# Nanobody design review: a bacterial UspA domain-containing protein

This site on a bacterial UspA domain-containing protein poses a problem of mixed chemistry. Aromatic and aliphatic side chains lie among acids and amides on two helical stretches and an adjoining loop, so a binder has to cover greasy surface without stranding the polar groups beside it.

Target sequence: MGMVSTEAPMMRRPVSPRPLVVIRFDDPNVEYEQAVYMAVNEALDRYPDAQFELVAVTPTQGNAAKVAIETTRARRNAEKVLRSLTQMGLTSDRIILSSLSNDQIDSNEVHLYIR

Starting nanobody: EVQLQASGGGLVQAGGSLRLSCAASGRTFSVTEAAWFRQAPGKEREFVTAIVLSIGTASYTDSVKGRFTISRDNAKNTVYLEMNSLKPEDTAVYYCATRTELAGRRNYRPEAFDYWGQGTQVTVSS

This is the structural model for those sequences.
Amino acid sequence: MGMVSTEAPMMRRPVSPRPLVVIRFDDPNVEYEQAVYMAVNEALDRYPDAQFELVAVTPTQGNAAKVAIETTRARRNAEKVLRSLTQMGLTSDRIILSSLSNDQIDSNEVHLYIR
Amino acid sequence: EVQLQASGGGLVQAGGSLRLSCAASGRTFSVTEAAWFRQAPGKEREFVTAIVLSIGTASYTDSVKGRFTISRDNAKNTVYLEMNSLKPEDTAVYYCATRTELAGRRNYRPEAFDYWGQGTQVTVSS
């Protein structure tokens, strides 16, 4: 019965269900580390060999210059979260970094998925 | 590549308190989590408590909750265990241990830890 989705290119949305964590960067100083730590540990408790995906989500409302700025911010935010995860002891070979555009949001987000 | 020195053990009456220290040296920048284990005579080494050094989140085995507190001083590369309301059942050799990889909160088996201190004896008399 199980239909297996094809593996996604780096730009595709994950096939998996909802993210473990959604981080909204409407405040650039948002505190996310405790939530991310708790989510990753819960995932590892159930799936010790789990892989994770960080998705940089860019809001695409506005002109091309605004979208370019938001794209750079999204990458920086995802890299910041990646650094937090590796500092907590999640090795970088378990983390895939990808990006996604979304015209329904008004601020940068980073989504964490278990894979 | 990480060396751990545990100290602060001793003999104390039931109801008393002790403070253990675990000082780390070597490649301490790679250490992400520190833990205390204990081993009573004739028993297997068991988990007591752990702390994630970057964010300070602590975990405790049920038998020590409310009595023991783990803390860290990252500037001194040292982790502490404050033990209050000590019971004869707390008598054991206490070991500090560290690991570099996040492995989930349920994986506090000794095999999940990379570096170990020598241990310090805690004896609680009735």

All structures and binding outcomes here are computed predictions, and none comes from an assay. Numbering runs sequentially along each chain, with no antibody scheme, and every mutation is in the binder.

At the start, the binder's CDR1 rests T32 against target M88 and G89. In CDR2, V52, I55 and T57 surround target Y37, and T57 hydrogen-bonds to target Q34. CDR3 stretches from target T91 to D45, with backbone hydrogen bonds to G89, N41 and D45.

## Step 1: G104H

G104H is predicted to impair binding. Glycine in CDR3 hydrogen-bonds through its backbone to target N41, whereas the histidine variant cannot be placed reliably. This close approach to the helix may leave little room for a side chain.

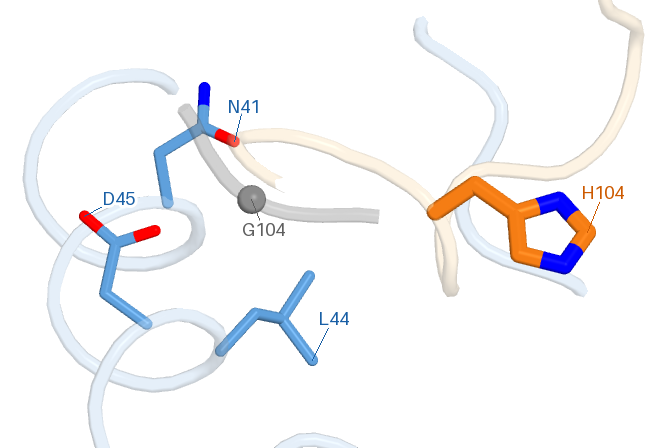
G104H overlaid on the earlier pose near target N41, L44 and D45, with the old residue gray, the new orange and the target blue. In every panel, a dashed line is a polar contact in that particular model; the text counts only contacts that most of the models share.

## Step 2: T32I, S54E, G104R

The predicted affinity of the T32I, S54E, G104R variant comes out behind the best design so far. Its pose is uncertain. It alters the threonine against target M88 and G89, puts an acid by Q87 and replaces the glycine, so blame cannot be assigned.

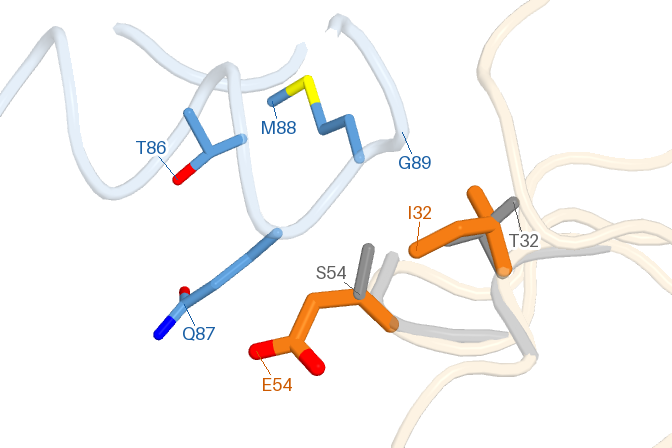
T32I and S54E overlaid on the earlier pose beside target T86 to G89.

## Step 3: S54R

The S54R variant is predicted to bind more strongly. Serine in CDR2 only grazes target Q87 and M88. Arginine lies along Q87, hydrogen-bonds to it and forms a salt bridge with target E33, which plausibly explains the gain. S54R is carried forward.

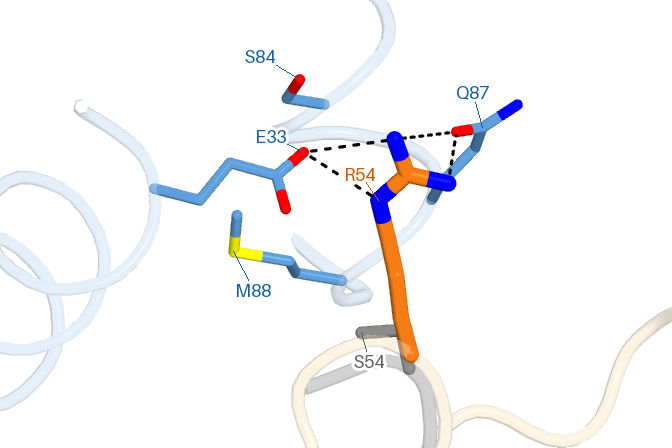
S54R with target E33, Q87 and M88.

## Step 4: L102A, R105L

With L102A and R105L, affinity is expected to decrease. Binder L102 touches target Y37, N41 and G89, while R105 makes backbone hydrogen bonds to N41 and D45. No dependable pose emerges, and either shorter side chain could leave CDR3 with too little to grip.

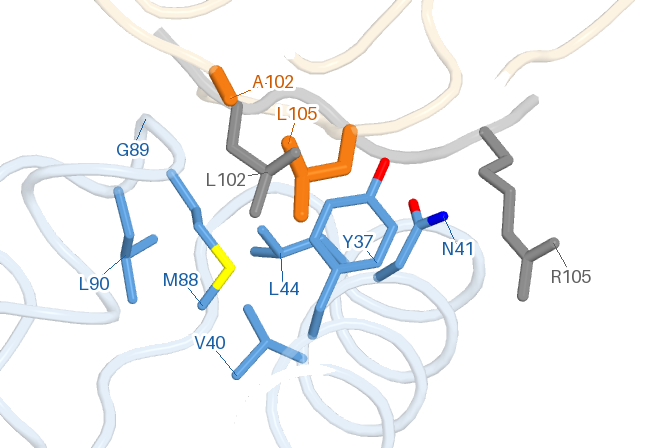
L102A and R105L near target Y37, N41 and G89.

## Step 5: R54N, G104R, R106Y

Together, R54N, G104R and R106Y are a large predicted setback. They remove the charge paired with target E33, the glycine at N41 and the basic residue beside D45. With the pose unresolved, these effects cannot be separated.

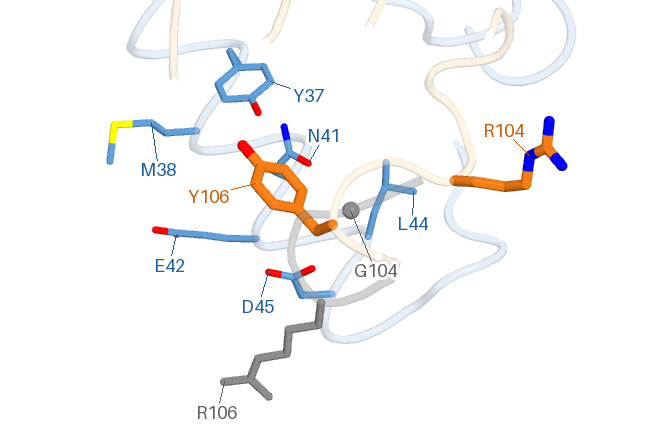
R106Y and G104R overlaid on the earlier pose near target N41 and D45.

## Step 6: R106K

R106K makes little difference to predicted binding. Lysine keeps arginine's contact and backbone hydrogen bond with target D45, suggesting that the guanidinium group is dispensable. The mutation is not kept here.

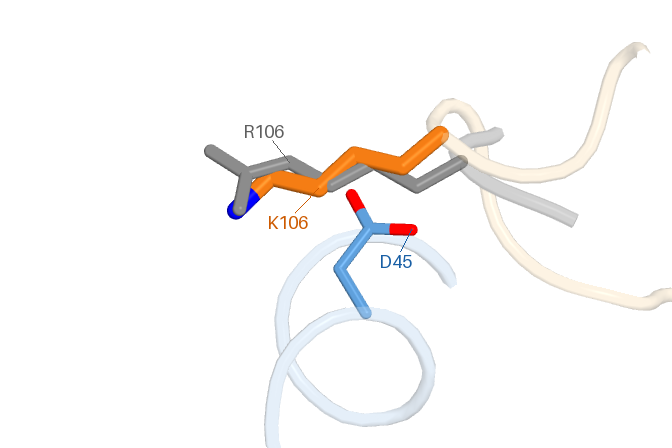
R106K beside target D45.

## Step 7: T32A, I55L, G104A

The computed affinity of the T32A, I55L, G104A variant falls far behind. These modest changes trim the residue against target M88, move a branch next to E33 and Y37, and add a methyl near N41. A close fit may be upset, but there is no trustworthy pose to show where.

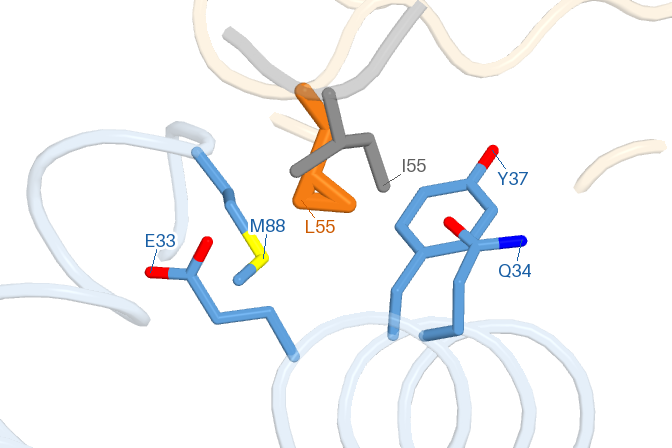
I55L near target E33 and Y37.

## Step 8: L102M

The L102M variant is expected to bind more strongly. Methionine retains leucine's contacts with target Y37, N41 and G89, including the backbone hydrogen bond to G89, and also reaches V40, L44 and M88. Its flexible, unbranched chain seems to fill this hydrophobic patch better. Binder R54 also gains contact with target E33 and M88. L102M is carried forward.

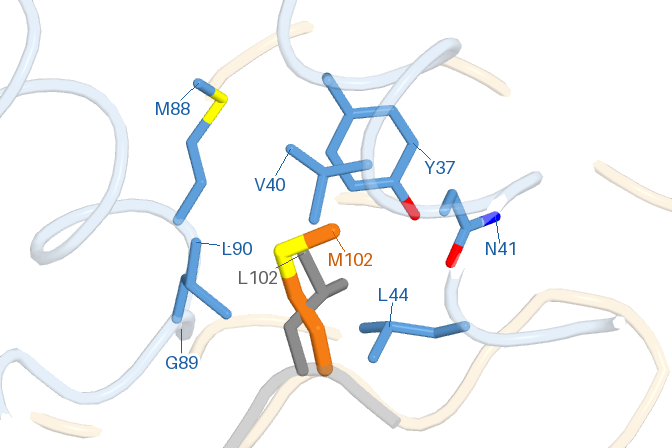
L102M among target Y37, V40, L44 and M88.

## Step 9: T32N, E33L, G104D

With T32N, E33L and G104D, modelled affinity drops sharply. The binder's own E33 has no lasting target contact, but T32 and G104 do. Aspartate near target D45 could be repelled, although the uncertain pose leaves this conjectural.

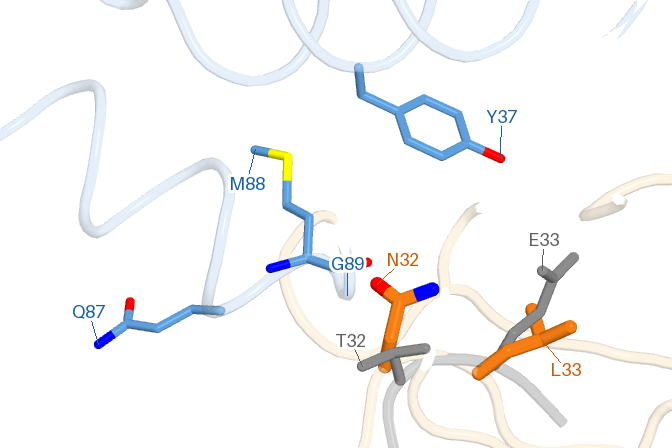
Binder mutations T32N and E33L near target Y37, M88 and G89.

## Step 10: R105F, R106K

The R105F, R106K pair is a predicted improvement over the best design so far. Phenylalanine gives up arginine's salt bridge to target E42 and backbone hydrogen bond to N41, but spreads across Y37, M38, N41 and E42. Both positions keep their backbone bonds to D45, while binder M102 loses contact with target L44.

Since R106K alone looked neutral earlier, the ring's coverage of nonpolar surface is the likelier cause. Both mutations are carried forward.

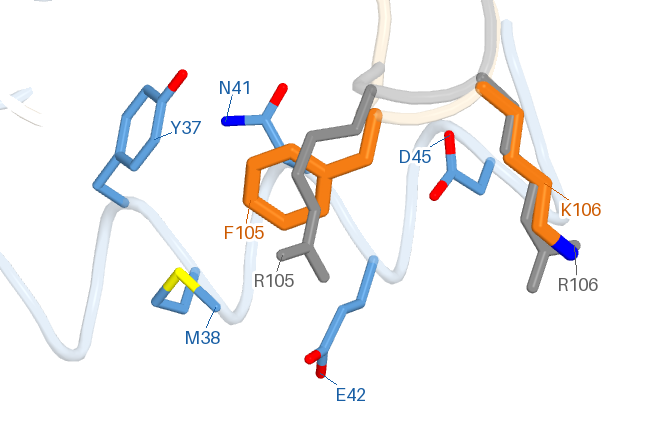
R105F and R106K along target Y37, M38, N41, E42 and D45.

## Step 11: G104D, F105L

Combining G104D and F105L is expected to impair binding severely. The ring over target Y37 and M38 is removed, and an acid replaces the glycine at N41. Either could matter, and the model settles on no clear arrangement.

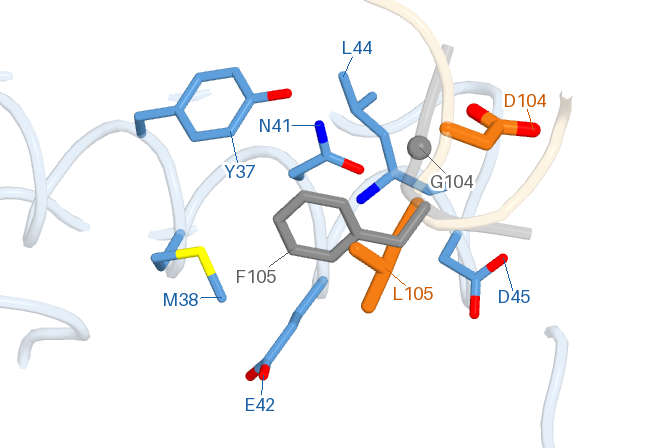
F105L and G104D near target Y37, N41 and D45.

## Step 12: R54K, I55Y, K106R

The predicted affinity of the R54K, I55Y, K106R variant comes out far behind. Lysine keeps the salt bridge to target E33 but loses Q87 and M88. Tyrosine retains Y37 and trades E33 and M88 for Q34. Position 106 still holds D45, but binder T32 leaves target M88 and G89. The bulky tyrosine may displace this side of the binder, though it is not tested alone.

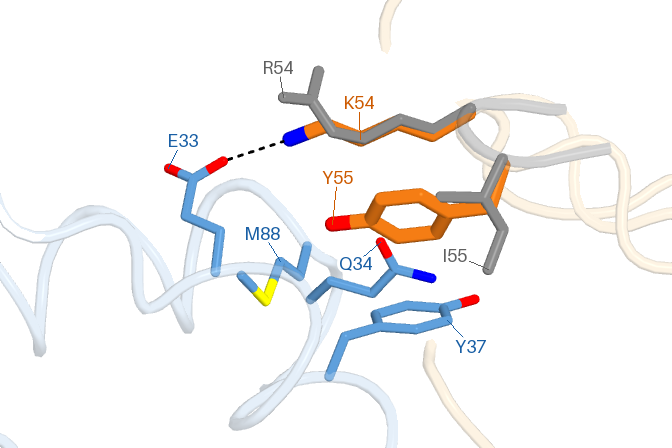
I55Y and R54K near target E33, Q34 and Y37, with the old binder overlaid on the new pose.

## Step 13: G104R, K106R

The G104R, K106R variant is predicted to bind much less strongly. R104 touches target D45 and P48 but lacks glycine's hydrogen bond to N41. Binder positions 105 and 106 lose their bonds to D45, and F105 leaves M38. Arginine was tolerated at 106 before, so the likelier explanation is that R104 pries CDR3 off the helix.

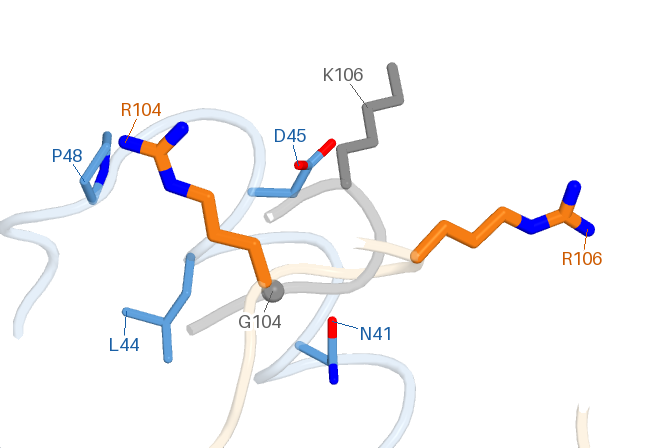
G104R and K106R near target N41, D45 and P48.

## Step 14: T32Y, V52W, F105I

With T32Y, V52W and F105I, affinity is expected to fall steeply. Large rings replace compact residues against target M88 and Y37, while the ring over M38 is lost. Crowding and poorer coverage are both plausible, but no credible pose distinguishes them.

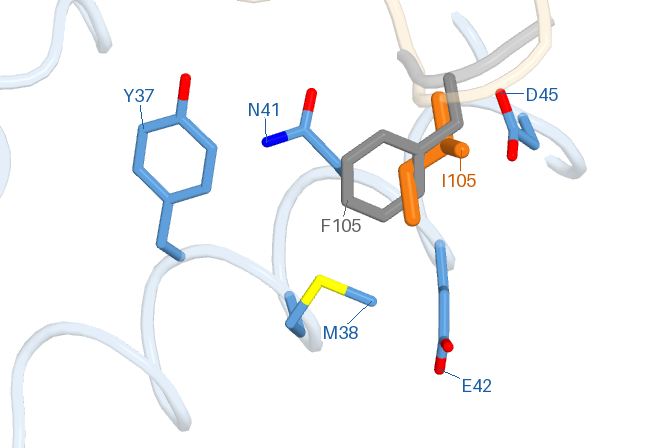
F105I near target Y37, M38 and E42.

## Step 15: R54S

For predicted binding, R54S is neither a gain nor a loss. Serine still touches target Q87 but gives up the hydrogen bond to it, the M88 contact and the E33 salt bridge. Arginine's earlier advantage may have faded as CDR3 improved. R54 stays in place.

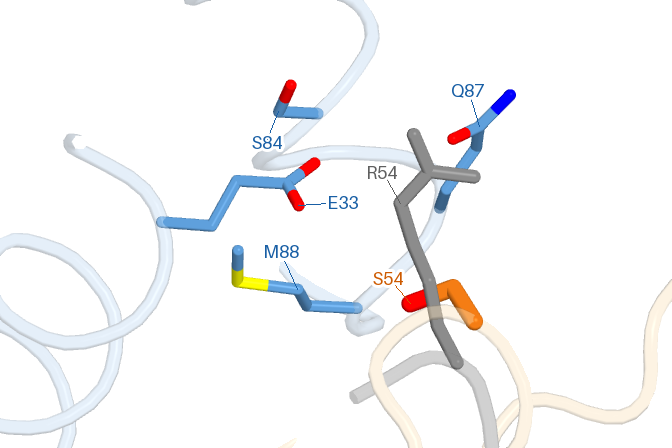
R54S with target E33, Q87 and M88.

## Step 16: R54S, A103L

Pairing R54S with A103L impairs predicted binding. Serine again contacts just target Q87, and leucine, like alanine, merely brushes N41 and L44. Binder M102 trades target L90 for N41 and L44, and binder E101 gains a salt bridge to target R94. Since R54S alone is neutral, A103L is implicated, but the contacts do not explain why.

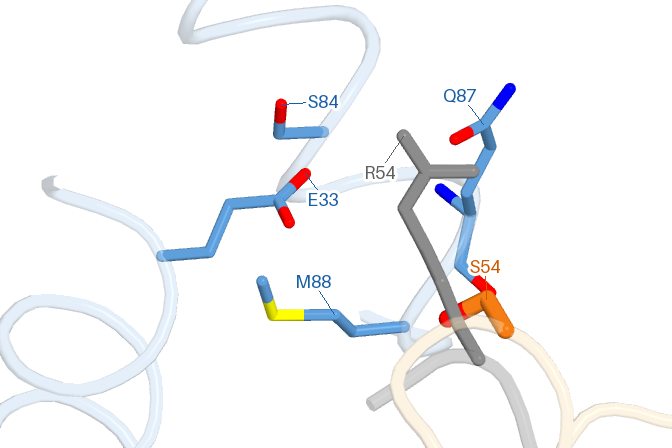
R54S beside target E33 and Q87.

## Step 17: M102Q, A103M

The computed affinity of the M102Q, A103M variant lands far behind. Q102 keeps only its backbone bond to target G89, and M103 takes over the patch formed by Y37, V40, M88, G89 and L90. Binder F105 loses target Y37, M38 and E42. The loop appears to shift to bury the relocated methionine, at the ring's expense.

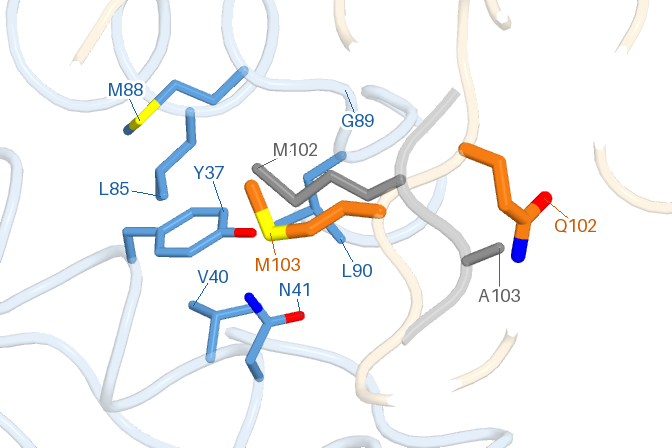
A103M and M102Q near target Y37, V40 and M88, with the old binder overlaid on the new pose.

## Step 18: R54S, T100S, A103K

The R54S, T100S, A103K variant is predicted to bind more strongly. S54 retains only target Q87, S100 skims G89 as threonine did, and K103 scarcely reaches L44. These contacts do not account for the gain. R54S alone is neutral, pointing to one or both CDR3 mutations or to the combination. All three are kept.

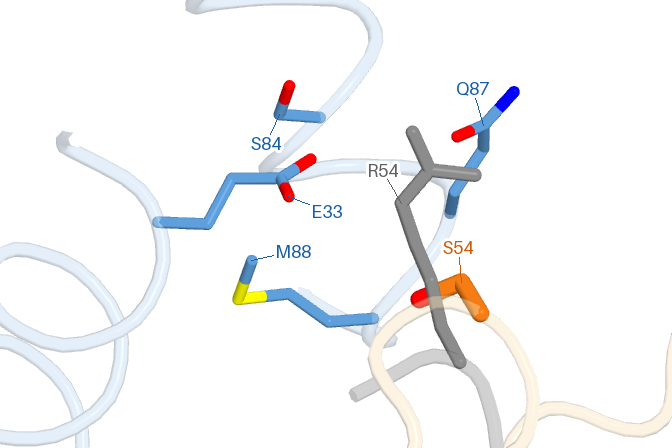
R54S near target E33, S84 and Q87.

## The resulting design

The design from step 18 is the best overall, with a confidently modelled interface and far better predicted binding than the start. It carries T100S, L102M, A103K, R105F and R106K.

Final sequence: EVQLQASGGGLVQAGGSLRLSCAASGRTFSVTEAAWFRQAPGKEREFVTAIVLSIGTASYTDSVKGRFTISRDNAKNTVYLEMNSLKPEDTAVYYCATRSEMKGFKNYRPEAFDYWGQGTQVTVSS

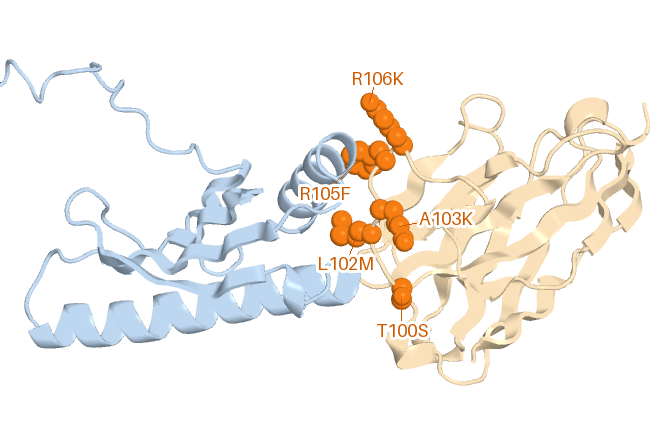
The final complex, with the target pale blue, the binder pale orange and side chains that differ from the start as orange spheres.

## What this target wants from a binder

The predictions favor nonpolar coverage around target Y37, framed by backbone hydrogen bonds to G89, N41 and D45. In the binder, that means a flexible methionine at 102 against target V40, M88 and L90, and an aromatic ring at 105 over Y37 and M38. Position 104 is best left as glycine: every variant replacing it fares worse, although only histidine is tested alone. Either lysine or arginine serves at 106.

Binder T32, V52, I55 and T57 complete the interface. Variants altering the first three all lose ground, always alongside other mutations, and T57 is never varied. Position 54 accepts serine or arginine once M102 and F105 are present. At 103, lysine accompanies a predicted gain, while leucine and methionine accompany losses. The predictions argue against crowding the CDR3 backbone, adding large rings around CDR1 and CDR2, or giving up the nonpolar contacts at 102 and 105.